The surface this antibody Fv covers is a patch of helix, strand and loop on super-infection exclusion protein B from Gammaproteobacteria. It offers a methionine, a phenylalanine and a tyrosine, with several glutamates and a lysine nearby.

Target sequence: IKMQNDKVRSVIQNLTEEQSMVLCAALNEGRKYVVTSKQFPYISELIELGVLNKTFSRWNGKHILFPIEDIYWTELVASYDPYNIEIKPRPRSK

Starting Fv: VH: EVQLQQSGTVLARPGASVKMSCEASGYTSNEEFSHWLKKRPGQGLEWIGTILLELGVTSYNQRFKGKAKLTAVTSTSTAYMELSSLTNEDSAVYYCTRGLYAPGYGSYIAYWGQGTTLTVSS VL: DIQMTQTTSSLSASLGDRVTISCRASQDISNKLTWYQQKPDGTVKLLIYYASNLQSGVPSRFSGSGSGTDYSLTISNLEQEDVANYFCQQNKRLKLTFGGGTKLEIK

Every structure and binding outcome here is a prediction, with no affinity measurement behind it. H: and L: mark heavy- and light-chain residues, numbered sequentially along each chain; target residues have no prefix. Each mutant is compared with the parent sequence, the best design so far, and its swaps are dropped unless it becomes the new parent.

What does H:S59G/H:S107R do? H:S59 in CDR-H2 rests against M21, and H:S107 in CDR-H3 hydrogen-bonds to E18. The pair is predicted to impair binding, and no reliable bound structure emerges. Arginine looks like a natural partner for glutamate, but it may be too long for the space serine occupies.

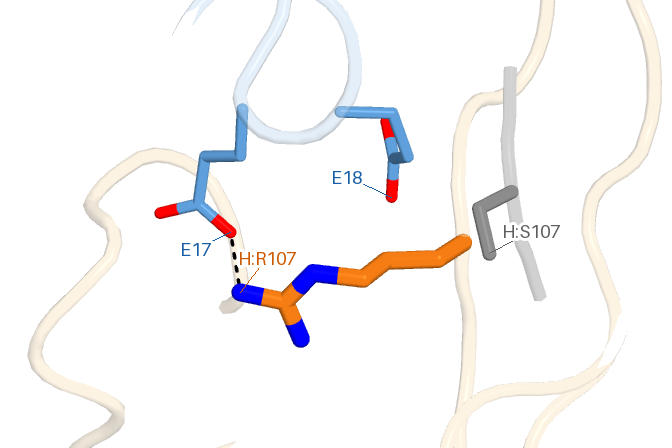
H:S107R beside E17 and E18, with the old side chain gray, the new one orange and target residues blue. In every panel, a dashed line is a polar contact in that particular model; the text counts only contacts that most of the models share.

How does H:L53P/H:Y101P/L:K32F fare? Only H:Y101 in CDR-H3 has steady contacts, lying against E18, P41, Y42 and E45 and hydrogen-bonding to E45. The mutant is expected to be a weaker binder, and its placement is uncertain. Losing the tyrosine's ring and hydroxyl is a likely cause, though either proline could also distort its loop.

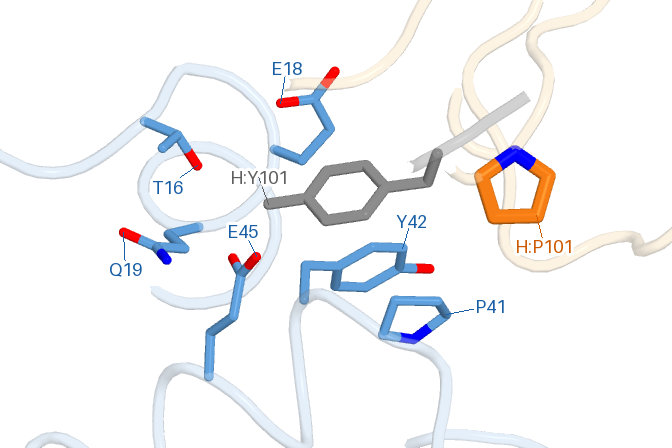
H:Y101P laid onto the parent's pose, near E18, P41, Y42 and E45.

What about H:E32L/H:F33W in CDR-H1? H:E32 leans on F40, and H:F33 on E18. These swaps are expected to enhance affinity greatly, and both enter the parent sequence. The leucine meets F40 and Y42, while the tryptophan spans E18, M21 and Y42, hydrogen-bonding to the last.

The antibody also shifts: H:E54 gains hydrogen bonds to T36 and the S37 backbone, H:L55 reaches V22, and H:T50 and H:L52 leave M21. More nonpolar surface plausibly suits this aromatic patch, but neither swap can be credited alone.

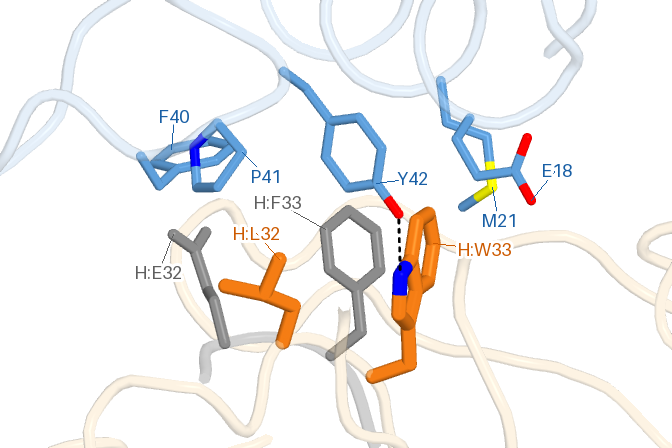
H:E32L/H:F33W with E18, M21, F40 and Y42.

What happens with H:E54Y/H:S59W? H:E54 hydrogen-bonds to T36 and S37 and touches F40, while H:S59 sits on M21. The mutant is expected to be a much weaker binder. It has no well-defined pose, perhaps because the large rings crowd CDR-H2 and tyrosine cannot reproduce the carboxylate's bonds.

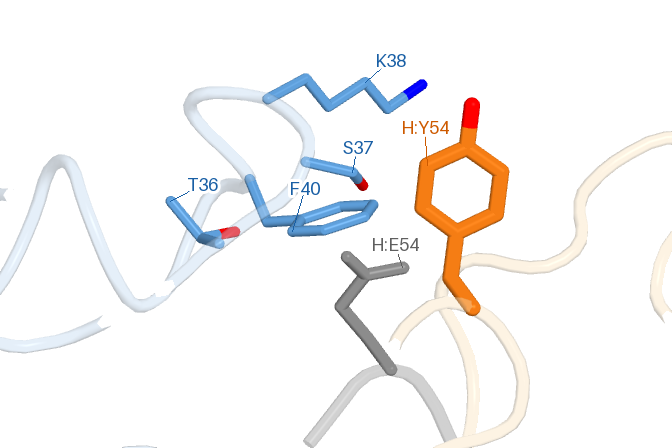
H:E54Y beside T36, S37, K38 and F40.

Where does H:S107D/L:L94Y/L:K95P lead? H:S107 now only grazes E18 and Y42. In CDR-L3, L:L94 touches E17, E18 and M21, its backbone hydrogen-bonded to E17, and L:K95 has no lasting contact. The trio is predicted to improve binding and is carried forward.

L:Y94 keeps the E17 and M21 contacts, and H:D107 settles against E18 with a backbone hydrogen bond, despite their like charges. H:W33 gains V22 but loses its bond to Y42. The proline, still away from the target, may help by stiffening its loop.

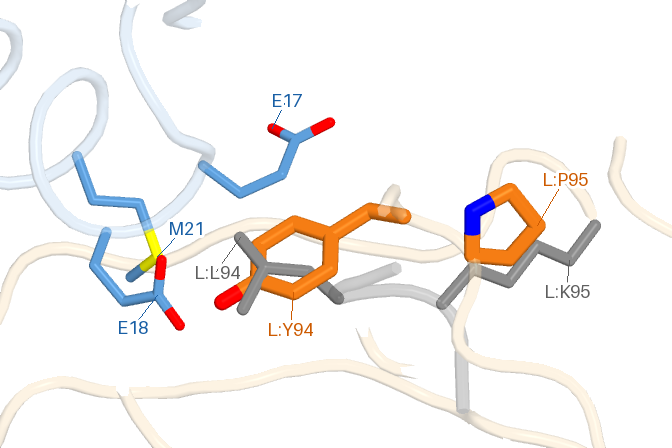
L:L94Y/L:K95P near E17, E18 and M21.

What is the effect of H:N30E/H:Y101L? H:N30 hydrogen-bonds to K38, and H:Y101 still covers P41 and Y42 while bonding to E45. The swaps are expected to reduce affinity sharply, leaving no dependable model of the complex. Leucine cannot hydrogen-bond to E45, and any attraction between the new glutamate and K38 apparently fails to compensate.

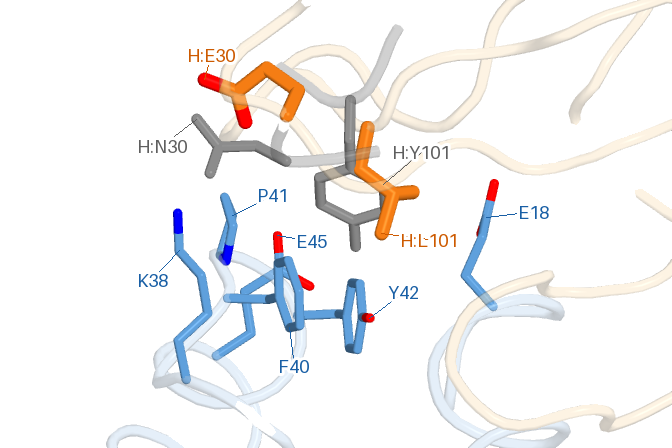
H:N30E/H:Y101L on the parent's pose, with K38, P41, Y42 and E45.

How about H:T58L/H:S59N/H:P103V? H:T58 brushes M21 alongside H:S59, and H:P103 skims P41 and E45. This combination is predicted to impair binding severely. Its pose is unresolved, and such light original contacts do not explain so large a loss.

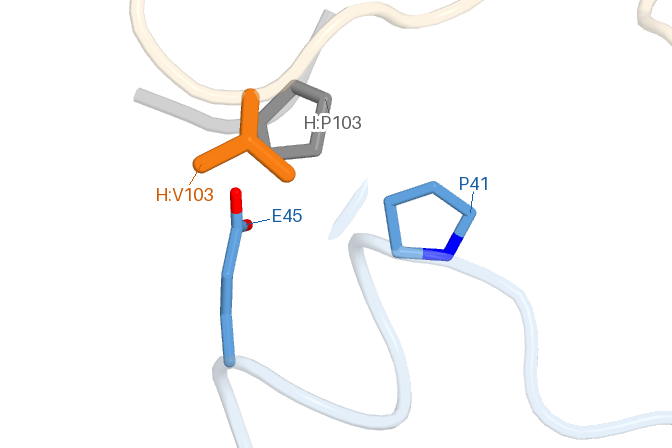
H:P103V beside P41 and E45.

What follows from H:L52F/L:K92S? H:L52 now lies against Y42, while L:K92 hardly reaches E17. A much weaker binder is expected, with no clear docking position. Phenylalanine may be too bulky for the leucine's place, although losing a positive charge near E17 could also matter.

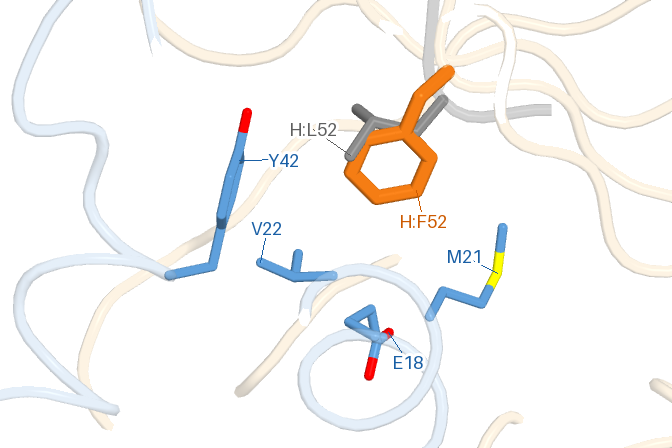
H:L52F overlaid on the parent's pose, among E18, M21, V22 and Y42.

What does H:W33F/H:L100A change? H:W33 touches E18, M21, V22 and Y42; H:L100 has no regular partner on the target. The pair is expected to enhance affinity and joins the parent sequence. The restored phenylalanine holds E18, M21 and Y42. Meanwhile H:E31 forms a salt bridge with K38, H:L52 moves from Y42 to F40, and H:L55 adds T36.

Smaller side chains may let the loops settle differently. Tryptophan is evidently dispensable here, which hints that H:E32L mattered in the earlier gain.

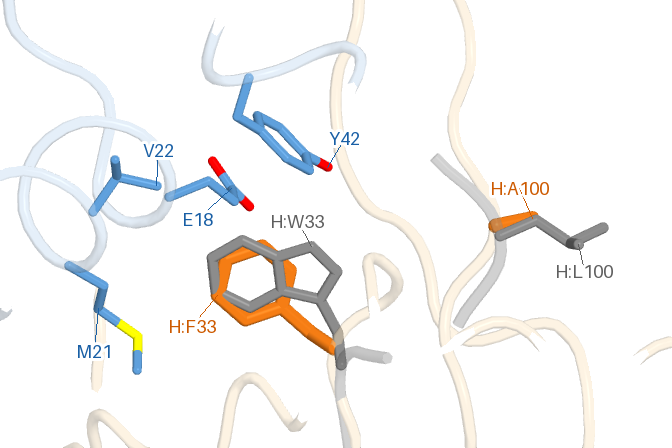
H:W33F/H:L100A with E18, M21, V22 and Y42.

How do two arginines, H:D107R/L:Y94R, behave? H:D107 sits against E18, its backbone bonded to Y42, and L:Y94 covers E17 and M21. They are predicted to impair binding heavily, and the antibody cannot be placed with confidence. Both add positive charge near glutamates, so fit seems to count for more than charge here.

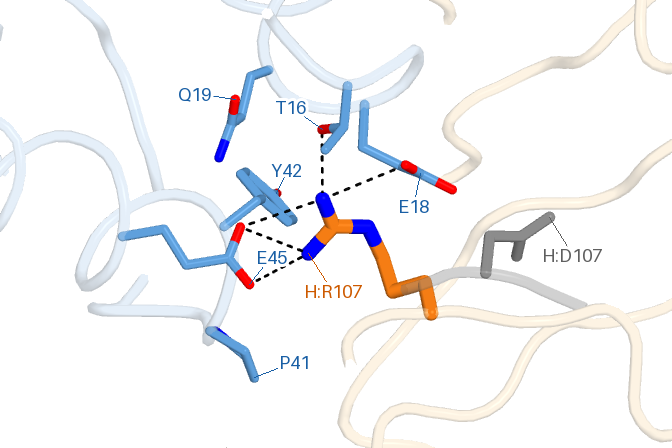
H:D107R near E18, Y42 and E45.

What comes of H:L55I/L:Y94G? H:L55 nestles among V22, A25, T36 and F40, while L:Y94 lies on E17 and M21. The mutant is expected to be a far weaker binder, with no trustworthy pose. Glycine removes the ring and probably loosens CDR-L3, and isoleucine's branching may fit the leucine's niche poorly.

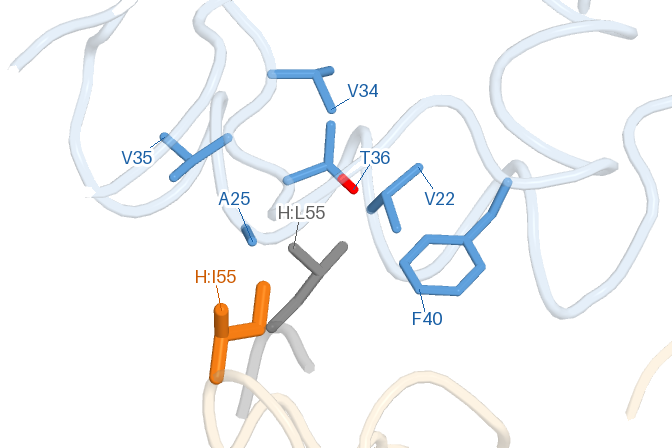
H:L55I among V22, A25, T36 and F40.

What about H:G56S/H:Y101M? H:G56 makes no steady contact, while H:Y101 touches P41, Y42 and E45. The swaps are expected to reduce affinity substantially. Methionine keeps P41 and Y42 but loses both the packing and the hydrogen bond with E45, and the serine finds no partner. That points to the tyrosine's link with E45, though replacing glycine could also strain the backbone.

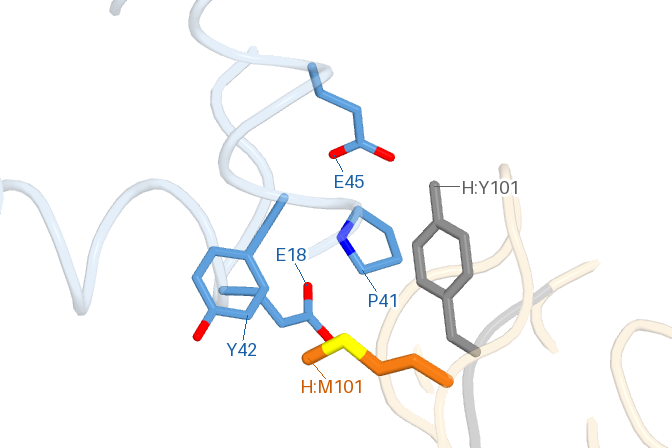
H:Y101M beside E18, P41, Y42 and E45.

How does H:S59Y/L:K92R turn out? H:S59 rests on M21, and L:K92 is at the fringe of E17. The pair is predicted to impair binding. Yet the tyrosine retains M21 and adds a hydrogen bond to E86, while the arginine stays peripheral. The contacts leave this loss unexplained.

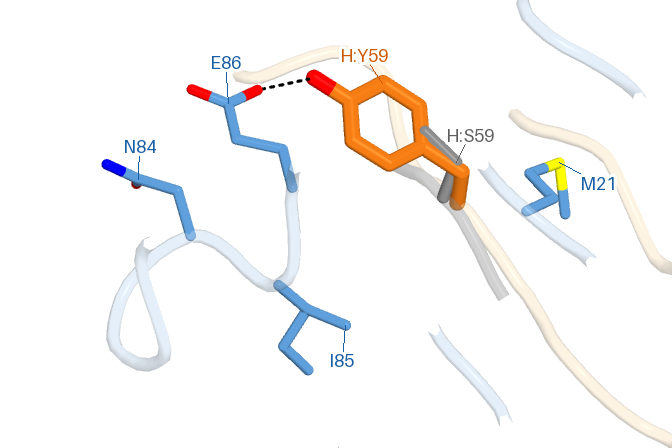
H:S59Y with M21, N84, I85 and E86.

What happens with H:F33W/H:Y101R/H:D107H? All three original residues meet Y42; H:F33 also touches E18 and M21, H:Y101 bonds to E45, and H:D107 adjoins E18. A much weaker binder is expected, and its geometry is uncertain. Because tryptophan is accommodated in earlier parents, suspicion falls mainly on the CDR-H3 swaps.

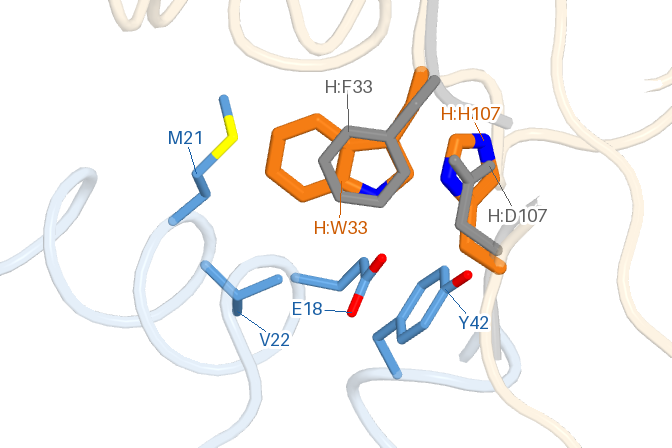
H:F33W/H:D107H placed on the parent's pose, near E18, M21 and Y42.

And H:V57Y/H:Y101E/H:D107I? H:V57 fits against M21, C24 and A25, while H:Y101 and H:D107 face E45 and E18, respectively. The swaps are predicted to impair binding markedly, with no settled pose. The glutamate probably repels E45, and the two larger side chains may crowd their sites.

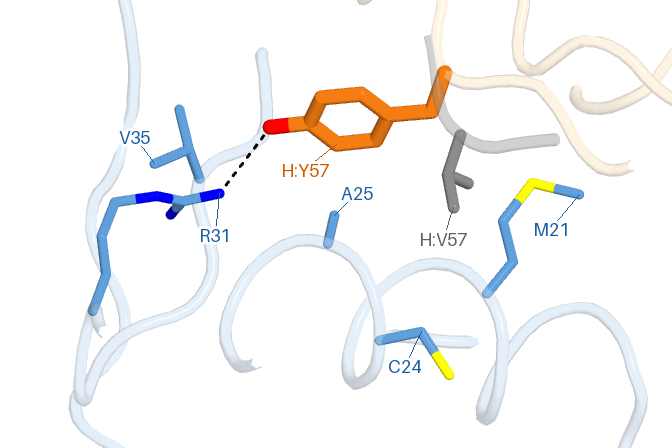
H:V57Y beside M21, C24 and A25.

What does H:E54Q/L:Y94L do? H:E54 hydrogen-bonds to T36 and to both the side chain and backbone of S37; L:Y94 contacts E17 and M21. This pair is expected to reduce affinity steeply. Glutamine keeps F40 and the S37 side-chain bond but loses the other bonds. Leucine touches E17, without the backbone bond or M21. Thinner contacts at either site could be responsible.

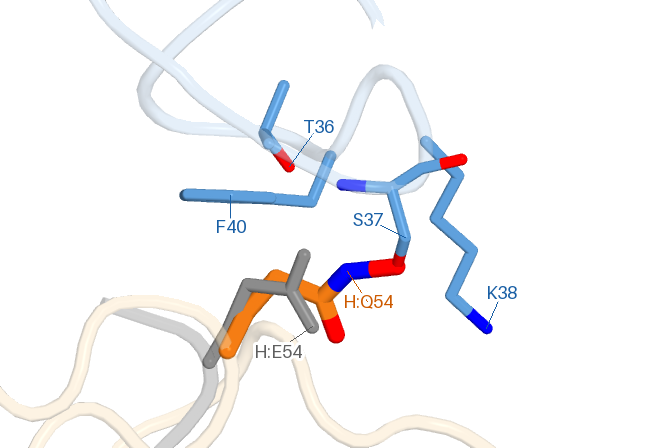
H:E54Q with T36, S37, K38 and F40.

How does H:E31P/H:E54Y fare? Both glutamates touch F40, with H:E31 paired to K38 and H:E54 bonded to T36 and S37. The mutant is expected to be a far weaker binder, and no convincing complex forms in the model. Removing both carboxylates likely strips this edge of its polar anchors.

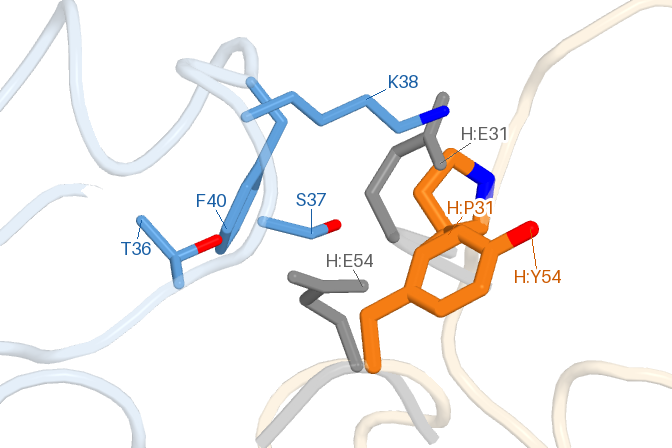
H:E31P/H:E54Y superimposed on the parent's pose, by T36, S37, K38 and F40.

The best design overall carries H:E32L/H:L100A/H:S107D/L:L94Y/L:K95P, with H:F33 back as it began. It is expected to be a much stronger binder than the starting Fv, and its interface is modelled with confidence.

Final Fv: VH: EVQLQQSGTVLARPGASVKMSCEASGYTSNELFSHWLKKRPGQGLEWIGTILLELGVTSYNQRFKGKAKLTAVTSTSTAYMELSSLTNEDSAVYYCTRGAYAPGYGDYIAYWGQGTTLTVSS VL: DIQMTQTTSSLSASLGDRVTISCRASQDISNKLTWYQQKPDGTVKLLIYYASNLQSGVPSRFSGSGSGTDYSLTISNLEQEDVANYFCQQNKRYPLTFGGGTKLEIK

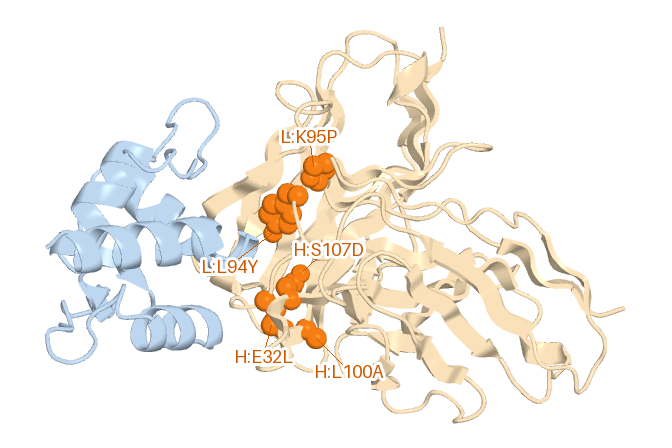
The final complex, with the target pale blue, the binder pale orange and side chains that differ from the start as orange spheres.

For this target, the predictions favor a nonpolar center held by precise polar contacts. An aromatic ring at H:33 covers E18, M21 and Y42, and phenylalanine is enough. The aliphatic H:L52, H:L55 and H:V57 cover F40 and the helix around M21. Around them, H:E31 pairs with K38, H:E54 bonds to T36 and S37, H:Y101 bonds to E45, and L:Y94 spans E17 and M21. Leucine at H:32, alanine at H:100, aspartate at H:107 and proline at L:95 accompany predicted gains, though no swap is tested alone.

The predictions disfavor designs that replace H:Y101, H:E54, L:Y94 or the small H:S59, or that put large rings into CDR-H2. They also discourage adding arginines simply because the target has glutamates nearby: shape and hydrogen bonding appear to matter more.